# Side-chain replacements in a nanobody against a Bacteroidota helix-turn-helix domain protein

The site on this Bacteroidota helix-turn-helix domain protein is largely helical and mixes exposed hydrocarbon with amides and charges, many of them positive. A binder must cover the nonpolar patches without leaving the polar groups between them buried and unpaired. All structures and binding outcomes here are computed predictions, and none has been measured.

Target sequence: MSKIKEPTYEDVRKELSEEEIVESFVFRSTMTAEERKQADEEFRKLRFERLKEMSDEQILQSELMRMKLLMKDYFNQSEFMASYSFSSQLKQYIGLLKKSSTDFAADLDIHKTKLSRILNDKESPNLELMYRLEHHSNNMIPATYWYRLHSRKLEEDIKLDTEKRAVEYKRVKNKLTFKKSA

Starting nanobody: QVQLVESGGGLVQAGGSLRLSCAASGADFPILSMTWFRQAPGKEREFVAAVAPFDGYTTYLPSVKGRFTISRDNAKNTVYLQMSSLKPEDTAVYYCGGSYLYFAYRPEKVDYWGQGTQVTVSS

Computed backbone of the complex, before any changes:
Amino acid sequence: MSKIKEPTYEDVRKELSEEEIVESFVFRSTMTAEERKQADEEFRKLRFERLKEMSDEQILQSELMRMKLLMKDYFNQSEFMASYSFSSQLKQYIGLLKKSSTDFAADLDIHKTKLSRILNDKESPNLELMYRLEHHSNNMIPATYWYRLHSRKLEEDIKLDTEKRAVEYKRVKNKLTFKKSA
Amino acid sequence: QVQLVESGGGLVQAGGSLRLSCAASGADFPILSMTWFRQAPGKEREFVAAVAPFDGYTTYLPSVKGRFTISRDNAKNTVYLQMSSLKPEDTAVYYCGGSYLYFAYRPEKVDYWGQGTQVTVSS
């Protein structure tokens, strides 16, 4: 699958189905600022009318693609953001489905208590859950994206964890030492 | 689970301004798209404006673009609708909504509703 190179990420993530995103036109770089403003308004008007007539399946597909593209944009940034934690994005995913958490847990073959603990950051997700999420979305959101969300949270937790660090430092013997440079 | 409470409605002269507020409770506010809808007497509930989670992208009903501004403050769990250049046809009950859909332009796609606040624009 070829990468999308020319419509801005913002244009793509707000308005187009997966198929339309892949086939999106290159149009911004050849326009004046005023032409771009008018084209953006026309595009928003057309999008507004189109979205009012979309089927539930088309809406869900569009929303999942947007969720994926927002994650991809986040991965290109360096800073952890709490709204992009695994649990926050899983809440978003479940909310898109218009399903109860109990029904969703059954769909993934996990206990509702385990799902609740993961959603409330009381238990870390495992790879098995990430594979089930990937399959559940019909590969719209890969397991590697779910993993990267979790991985960034863990890295942030490590950066901020002064207490556990202090405890574990005390257990180390014979810490390496190096000469200072002159 | 999410509760929404609107305020700031009232009577205003044509050409005037009004700011609506919607206070939200619940942990999901940061991931919700926050919306304003309105309902004039005898009409169906109509989309007015939305502000997306994460990137804060805003969308407006074409007839209010340039006159209304939606904004959100995630620290206060509040969404605002600043209305200016008000017209008699803007008279309606204004409802705050929250949706997990990024583009919830139809009322049946909204997950949470407030009670509504009346806006009346006299000529």

Residues are numbered sequentially along each chain, without an antibody numbering scheme. Every replacement is made in the nanobody, on the best design so far, and is judged against that design.

Step 1. A27E, in CDR1, sharply decreases predicted affinity. Ala27 has no steady contact with the target, yet with glutamate there the nanobody has no reliable placement. The contacts do not explain the loss, and alanine stays.

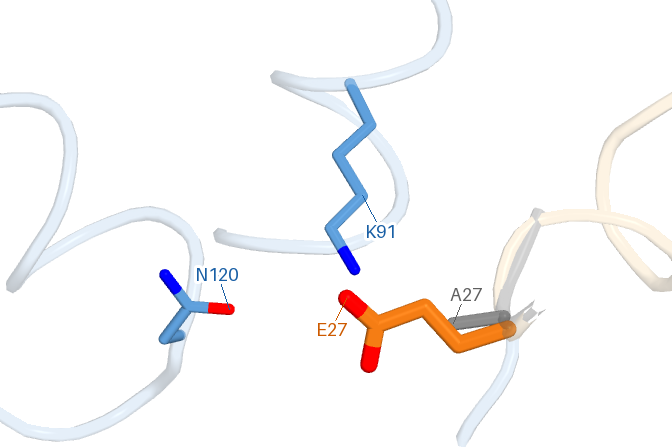
A27E overlaid on the earlier pose with target Lys91 and Asn120, showing the old side chain in gray, the new in orange and target residues in blue. Throughout, dashed lines are the polar contacts of just the one model drawn; the text follows the consensus of the predictions, so the two can differ.

Step 2. I31D, also in CDR1, is predicted to destabilize the complex greatly. Ile31 rests against target Lys91, whereas the aspartate variant has no dependable pose. Although aspartate could pair with lysine, the result suggests that nonpolar contact matters more here. Isoleucine is retained.

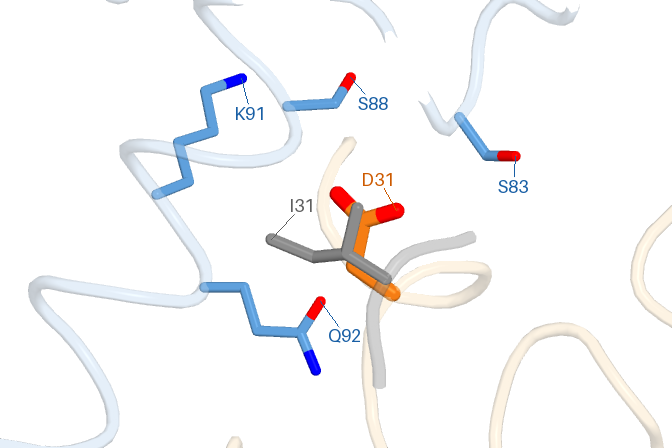
I31D with target Ser83, Ser88, Lys91 and Gln92.

Step 3. With I31V/Y100K/Y102H/D111S, predicted binding is much weaker. Besides shortening Ile31, the set alters three CDR3 residues. Tyr100 lies on target Gly95 and Tyr102 on Arg66, their backbones hydrogen-bonding to Gln92 and Glu63 respectively, while Asp111 forms a salt bridge with target Lys98. No clear pose remains and no single replacement can be blamed. All four are discarded.

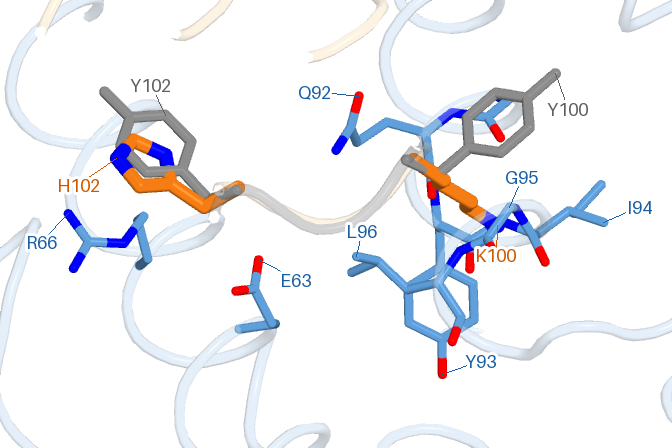
Y102H and Y100K overlaid on the earlier pose, with target residues including Glu63, Arg66, Gln92 and Gly95.

Step 4. A27L/I31Y/Y57W/D111N is predicted to be very harmful. It enlarges two CDR1 side chains and Tyr57 of CDR2, which touches target Lys14, and removes the charge that pairs with target Lys98. Crowding or the missing charge could account for the uncertain placement that results, but the effects cannot be separated. The set is dropped.

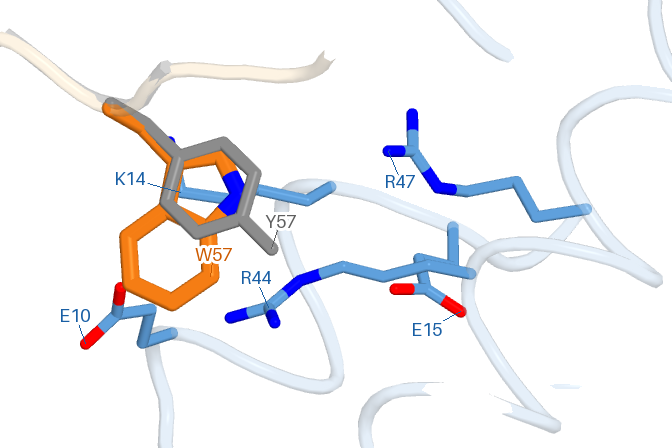
Y57W overlaid on the earlier pose, with target Glu10, Lys14, Glu15, Arg44 and Arg47.

Step 5. Predicted affinity decreases with D111R, and the pose becomes unreliable. Arginine puts a positive charge where Asp111 pairs with target Lys98, probably turning attraction into repulsion. Aspartate is kept.

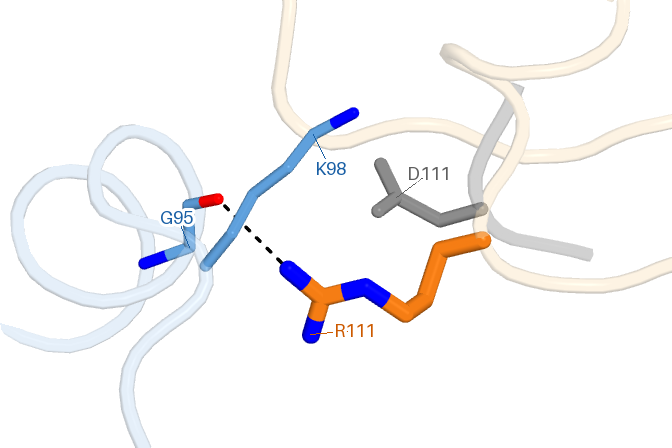
D111R with target Gly95 and Lys98.

Step 6. Y57F leaves predicted binding about the same. Tyr57 touches target Lys14, while Phe57, lacking the hydroxyl, has no steady partner. That contact therefore seems to contribute little. The replacement is not carried forward.

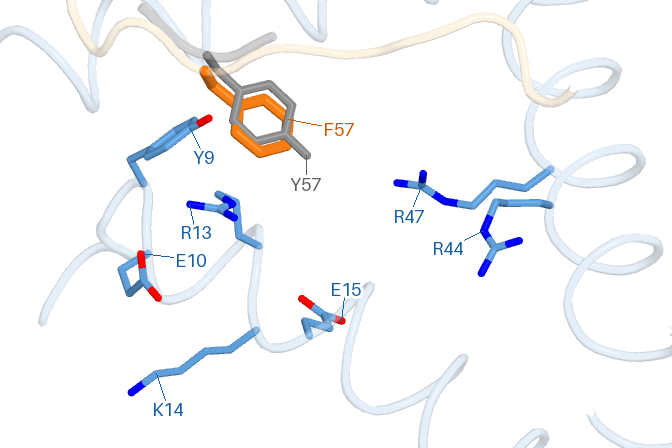
Y57F with target residues including Arg13, Lys14 and Glu15.

Step 7. L101I/F103L/Y105W/K109R, all in CDR3, is predicted to be harmless but no improvement. The larger Trp105 adds target Lys52 and Ile59 to the Phe48 and Leu51 contacts of tyrosine. Leu103 reaches target Phe48, where Phe103 only grazes the surface. Arg109 keeps the salt bridge to target Asp56 and adds a backbone hydrogen bond with Lys98, while Ile101 keeps target Glu63 but loses Ile59. The pose shifts, and framework residues Phe47 and Leu61 leave target Phe48. Gains and losses may cancel, and the starting sequence remains the best design so far.

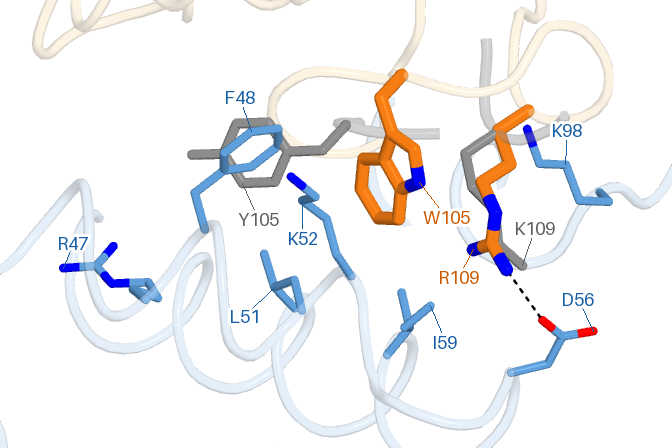
Y105W and K109R with target residues including Phe48, Leu51, Lys52, Asp56 and Ile59.

Step 8. Y100I causes a large fall in predicted affinity, leaving no well-defined pose. Tyr100 covers target Gly95 and hydrogen-bonds through its backbone to Gln92. Glycine leaves a flat patch on a helix, which plausibly suits a ring better than a branched side chain. Tyrosine stays.

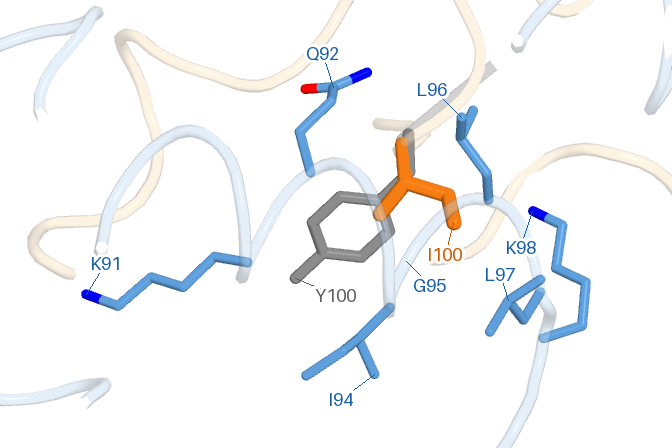
Y100I overlaid on the earlier pose, with target residues including Gln92, Gly95 and Leu96.

Step 9. Y102F is predicted to stabilize the complex. Like tyrosine, Phe102 lies against target Arg66 and makes the backbone hydrogen bond to Glu63, but it also packs against Glu63, Met67 and Leu70. Removing the hydroxyl probably lets the ring settle into these partly nonpolar surroundings. Elsewhere, nanobody Asp55 gains a salt bridge to Arg66, Phe54 reaches Leu70 and Leu101 reaches Leu96, although Arg106 loses its hydrogen bond to the target Met54 backbone. This becomes the best design so far.

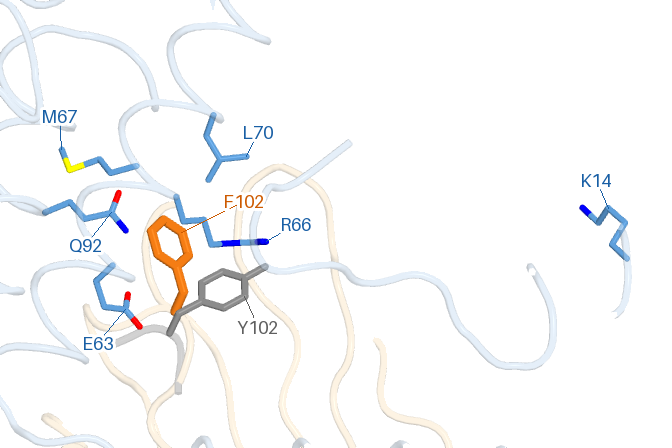
Y102F with target residues including Glu63, Arg66, Met67 and Leu70.

Step 10. Predicted affinity increases with F54Y in CDR2. Phe54 sits among target Leu70, Ser83, Tyr84 and Gln92. Tyrosine preserves the packing on the first three and forms hydrogen bonds to Gln89 and Gln92, and nanobody Ile31 gains a backbone hydrogen bond with Gln92. A hydroxyl appears worthwhile here because amide partners are within reach. Tyr54 is carried forward.

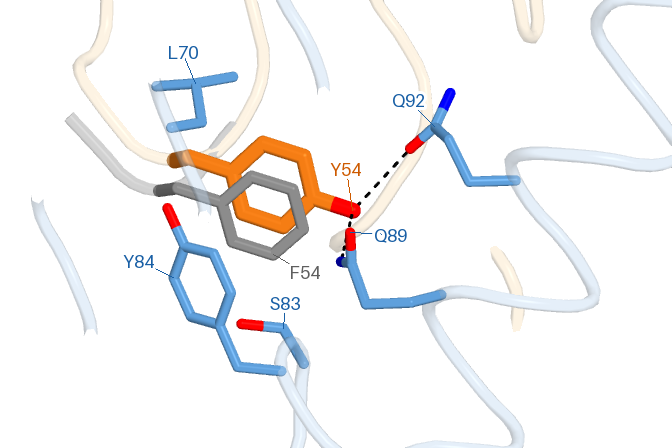
F54Y with target Leu70, Ser83, Tyr84, Gln89 and Gln92.

Step 11. S33T/F103L/Y105F/K109R makes predicted binding stronger. Position 33, in CDR1, has no steady contact before or after. Phe103 by now lies against target Arg47, Leu51 and Arg66; leucine trades these for Met54 and keeps a backbone hydrogen bond to Glu63. Phe105 covers target Phe48 and Leu51 as tyrosine does, a greasy patch with no evident need for a hydroxyl. Arg109 gives up the bonds of lysine to target Asp56 and Lys98, instead hydrogen-bonding to the backbone of Leu51 and Lys52 and leaning on Ile59. Nanobody Leu101 also contacts Ile59, while Phe102 loses its packing on Glu63 and Met67 and Ile31 its bond to Gln92. All four replacements are adopted, with the credit unassigned, since F103L and K109R also belong to the neutral set of step 7.

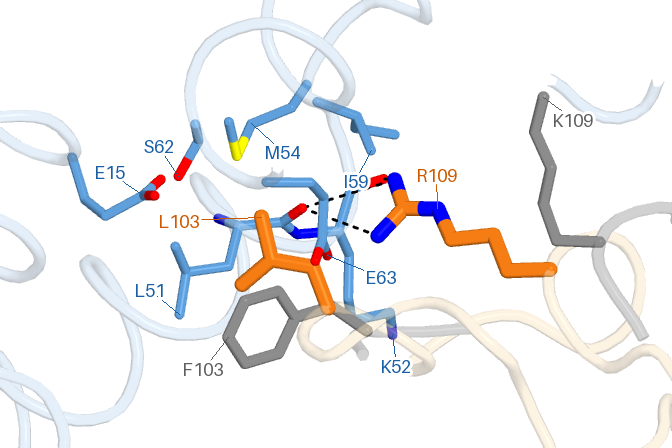
F103L and K109R with target residues including Leu51, Lys52, Met54, Ile59 and Glu63.

Step 12. P107A, in CDR3, is predicted to be harmful. Neither residue holds a steady contact, but nanobody Phe105 leaves target Phe48, and Arg109 exchanges its hydrogen bonds to the target backbone for the Asp56 salt bridge. Smaller rearrangements add contacts at Ile31 and Leu103 without making up the loss. The rigid proline probably shapes the loop for its neighbors, and it is retained.

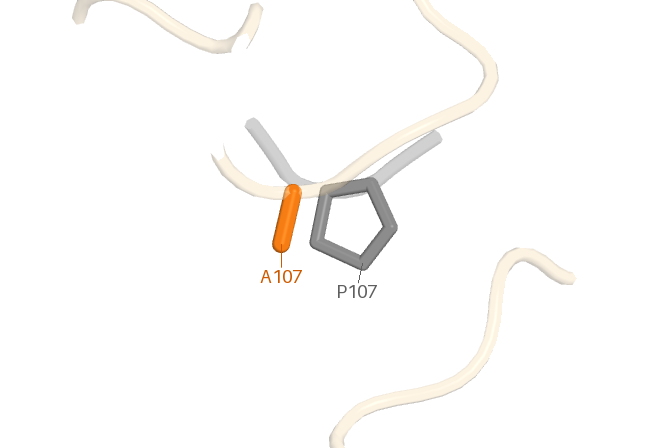
P107A, with no target residue close enough to be drawn.

Step 13. Under P30N/D55Q/Y100E/L101I, predicted affinity decreases steeply and no trustworthy pose emerges. Pro30, in CDR1, has no steady contact, but the set also removes the Asp55 charge paired with target Arg66 and the ring over Gly95. It further reshapes Leu101, which touches target Ile59, Glu63, Leu96 and Lys98. Losing the ring is a plausible cause, given step 8, but is not isolated. None is kept.

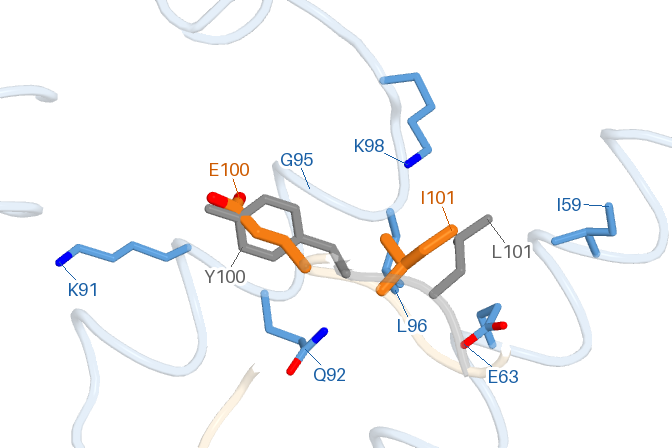
L101I and Y100E overlaid on the earlier pose, with target residues including Ile59, Glu63, Gly95 and Leu96.

Step 14. Y57A has essentially no effect on predicted affinity. Tyr57 no longer has a steady partner, and alanine picks up a contact with target Lys5. Together with step 6, this suggests that the tyrosine is dispensable. The best design so far is unchanged.

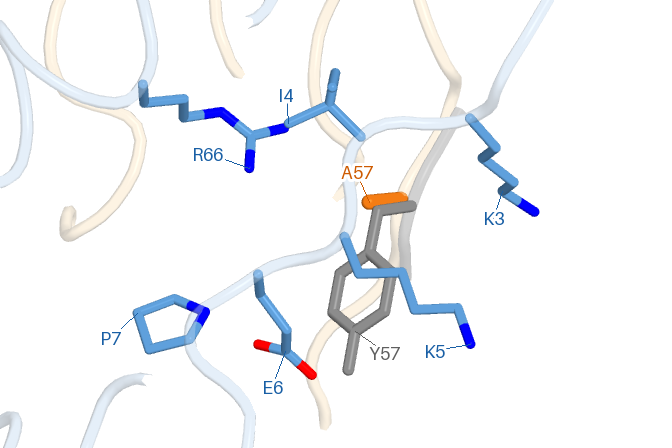
Y57A with target residues including Lys3, Lys5 and Arg66.

Step 15. Y54F/Y57R/F102Y/R109S is predicted to destabilize the complex severely. It reverses the helpful replacements of steps 9 and 10, removes the arginine that bonds to the target Leu51 and Lys52 backbone, and adds a positive charge at position 57. The variant has no credible pose, and the individual contributions are unknown. The set is discarded.

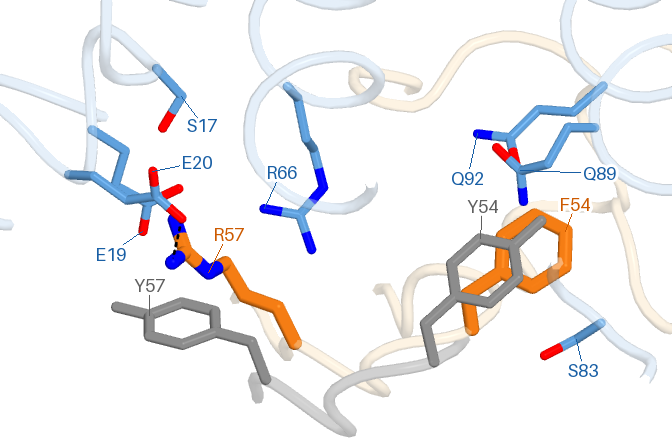
Y54F and Y57R overlaid on the earlier pose, with target residues including Arg66, Ser83, Gln89 and Gln92.

The best design overall is that of step 11, carrying S33T/F54Y/Y102F/F103L/Y105F/K109R. Its predicted binding is much stronger than that of the starting nanobody, and its interface is modelled with confidence.

Final nanobody: QVQLVESGGGLVQAGGSLRLSCAASGADFPILTMTWFRQAPGKEREFVAAVAPYDGYTTYLPSVKGRFTISRDNAKNTVYLQMSSLKPEDTAVYYCGGSYLFLAFRPERVDYWGQGTQVTVSS

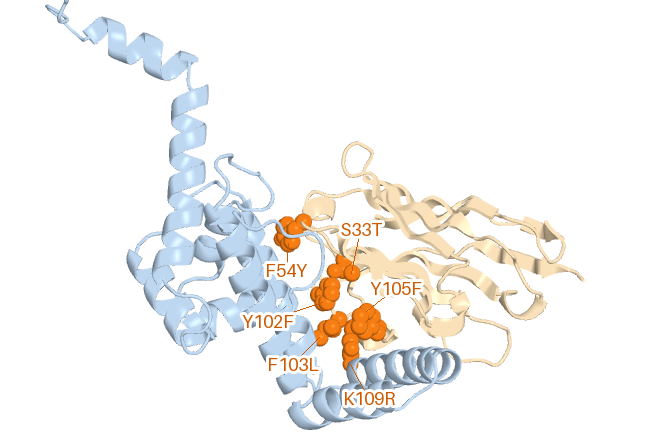
The final complex, with the target in pale blue, the nanobody in pale orange and side chains that differ from the start as orange spheres.

The predictions favor a binder that matches its rings to their surroundings: tyrosine at 100 over target Gly95, phenylalanine at 102 against Arg66, and tyrosine at 54, where it can hydrogen-bond to Gln89 and Gln92. Nonpolar side chains complete the packing, with Ile31 on target Lys91, Leu101 on Ile59 and Leu96, Leu103 on Met54, and Phe105 on Leu51 and Phe48. That last target residue also meets framework Phe47, Leu61 and Pro62. Nanobody Asp28, Asp55 and Asp111 pair with target Lys91, Arg66 and Lys98 respectively, and Arg109 bonds to the target backbone. Of these, the residues at 31, 54, 100, 102 and 111 have the support of single replacements, while position 57 tolerates phenylalanine or alanine. The predictions argue against acidic residues at 27 or 31, a positive charge at 111, and giving up either the tyrosine at 100 or the proline at 107.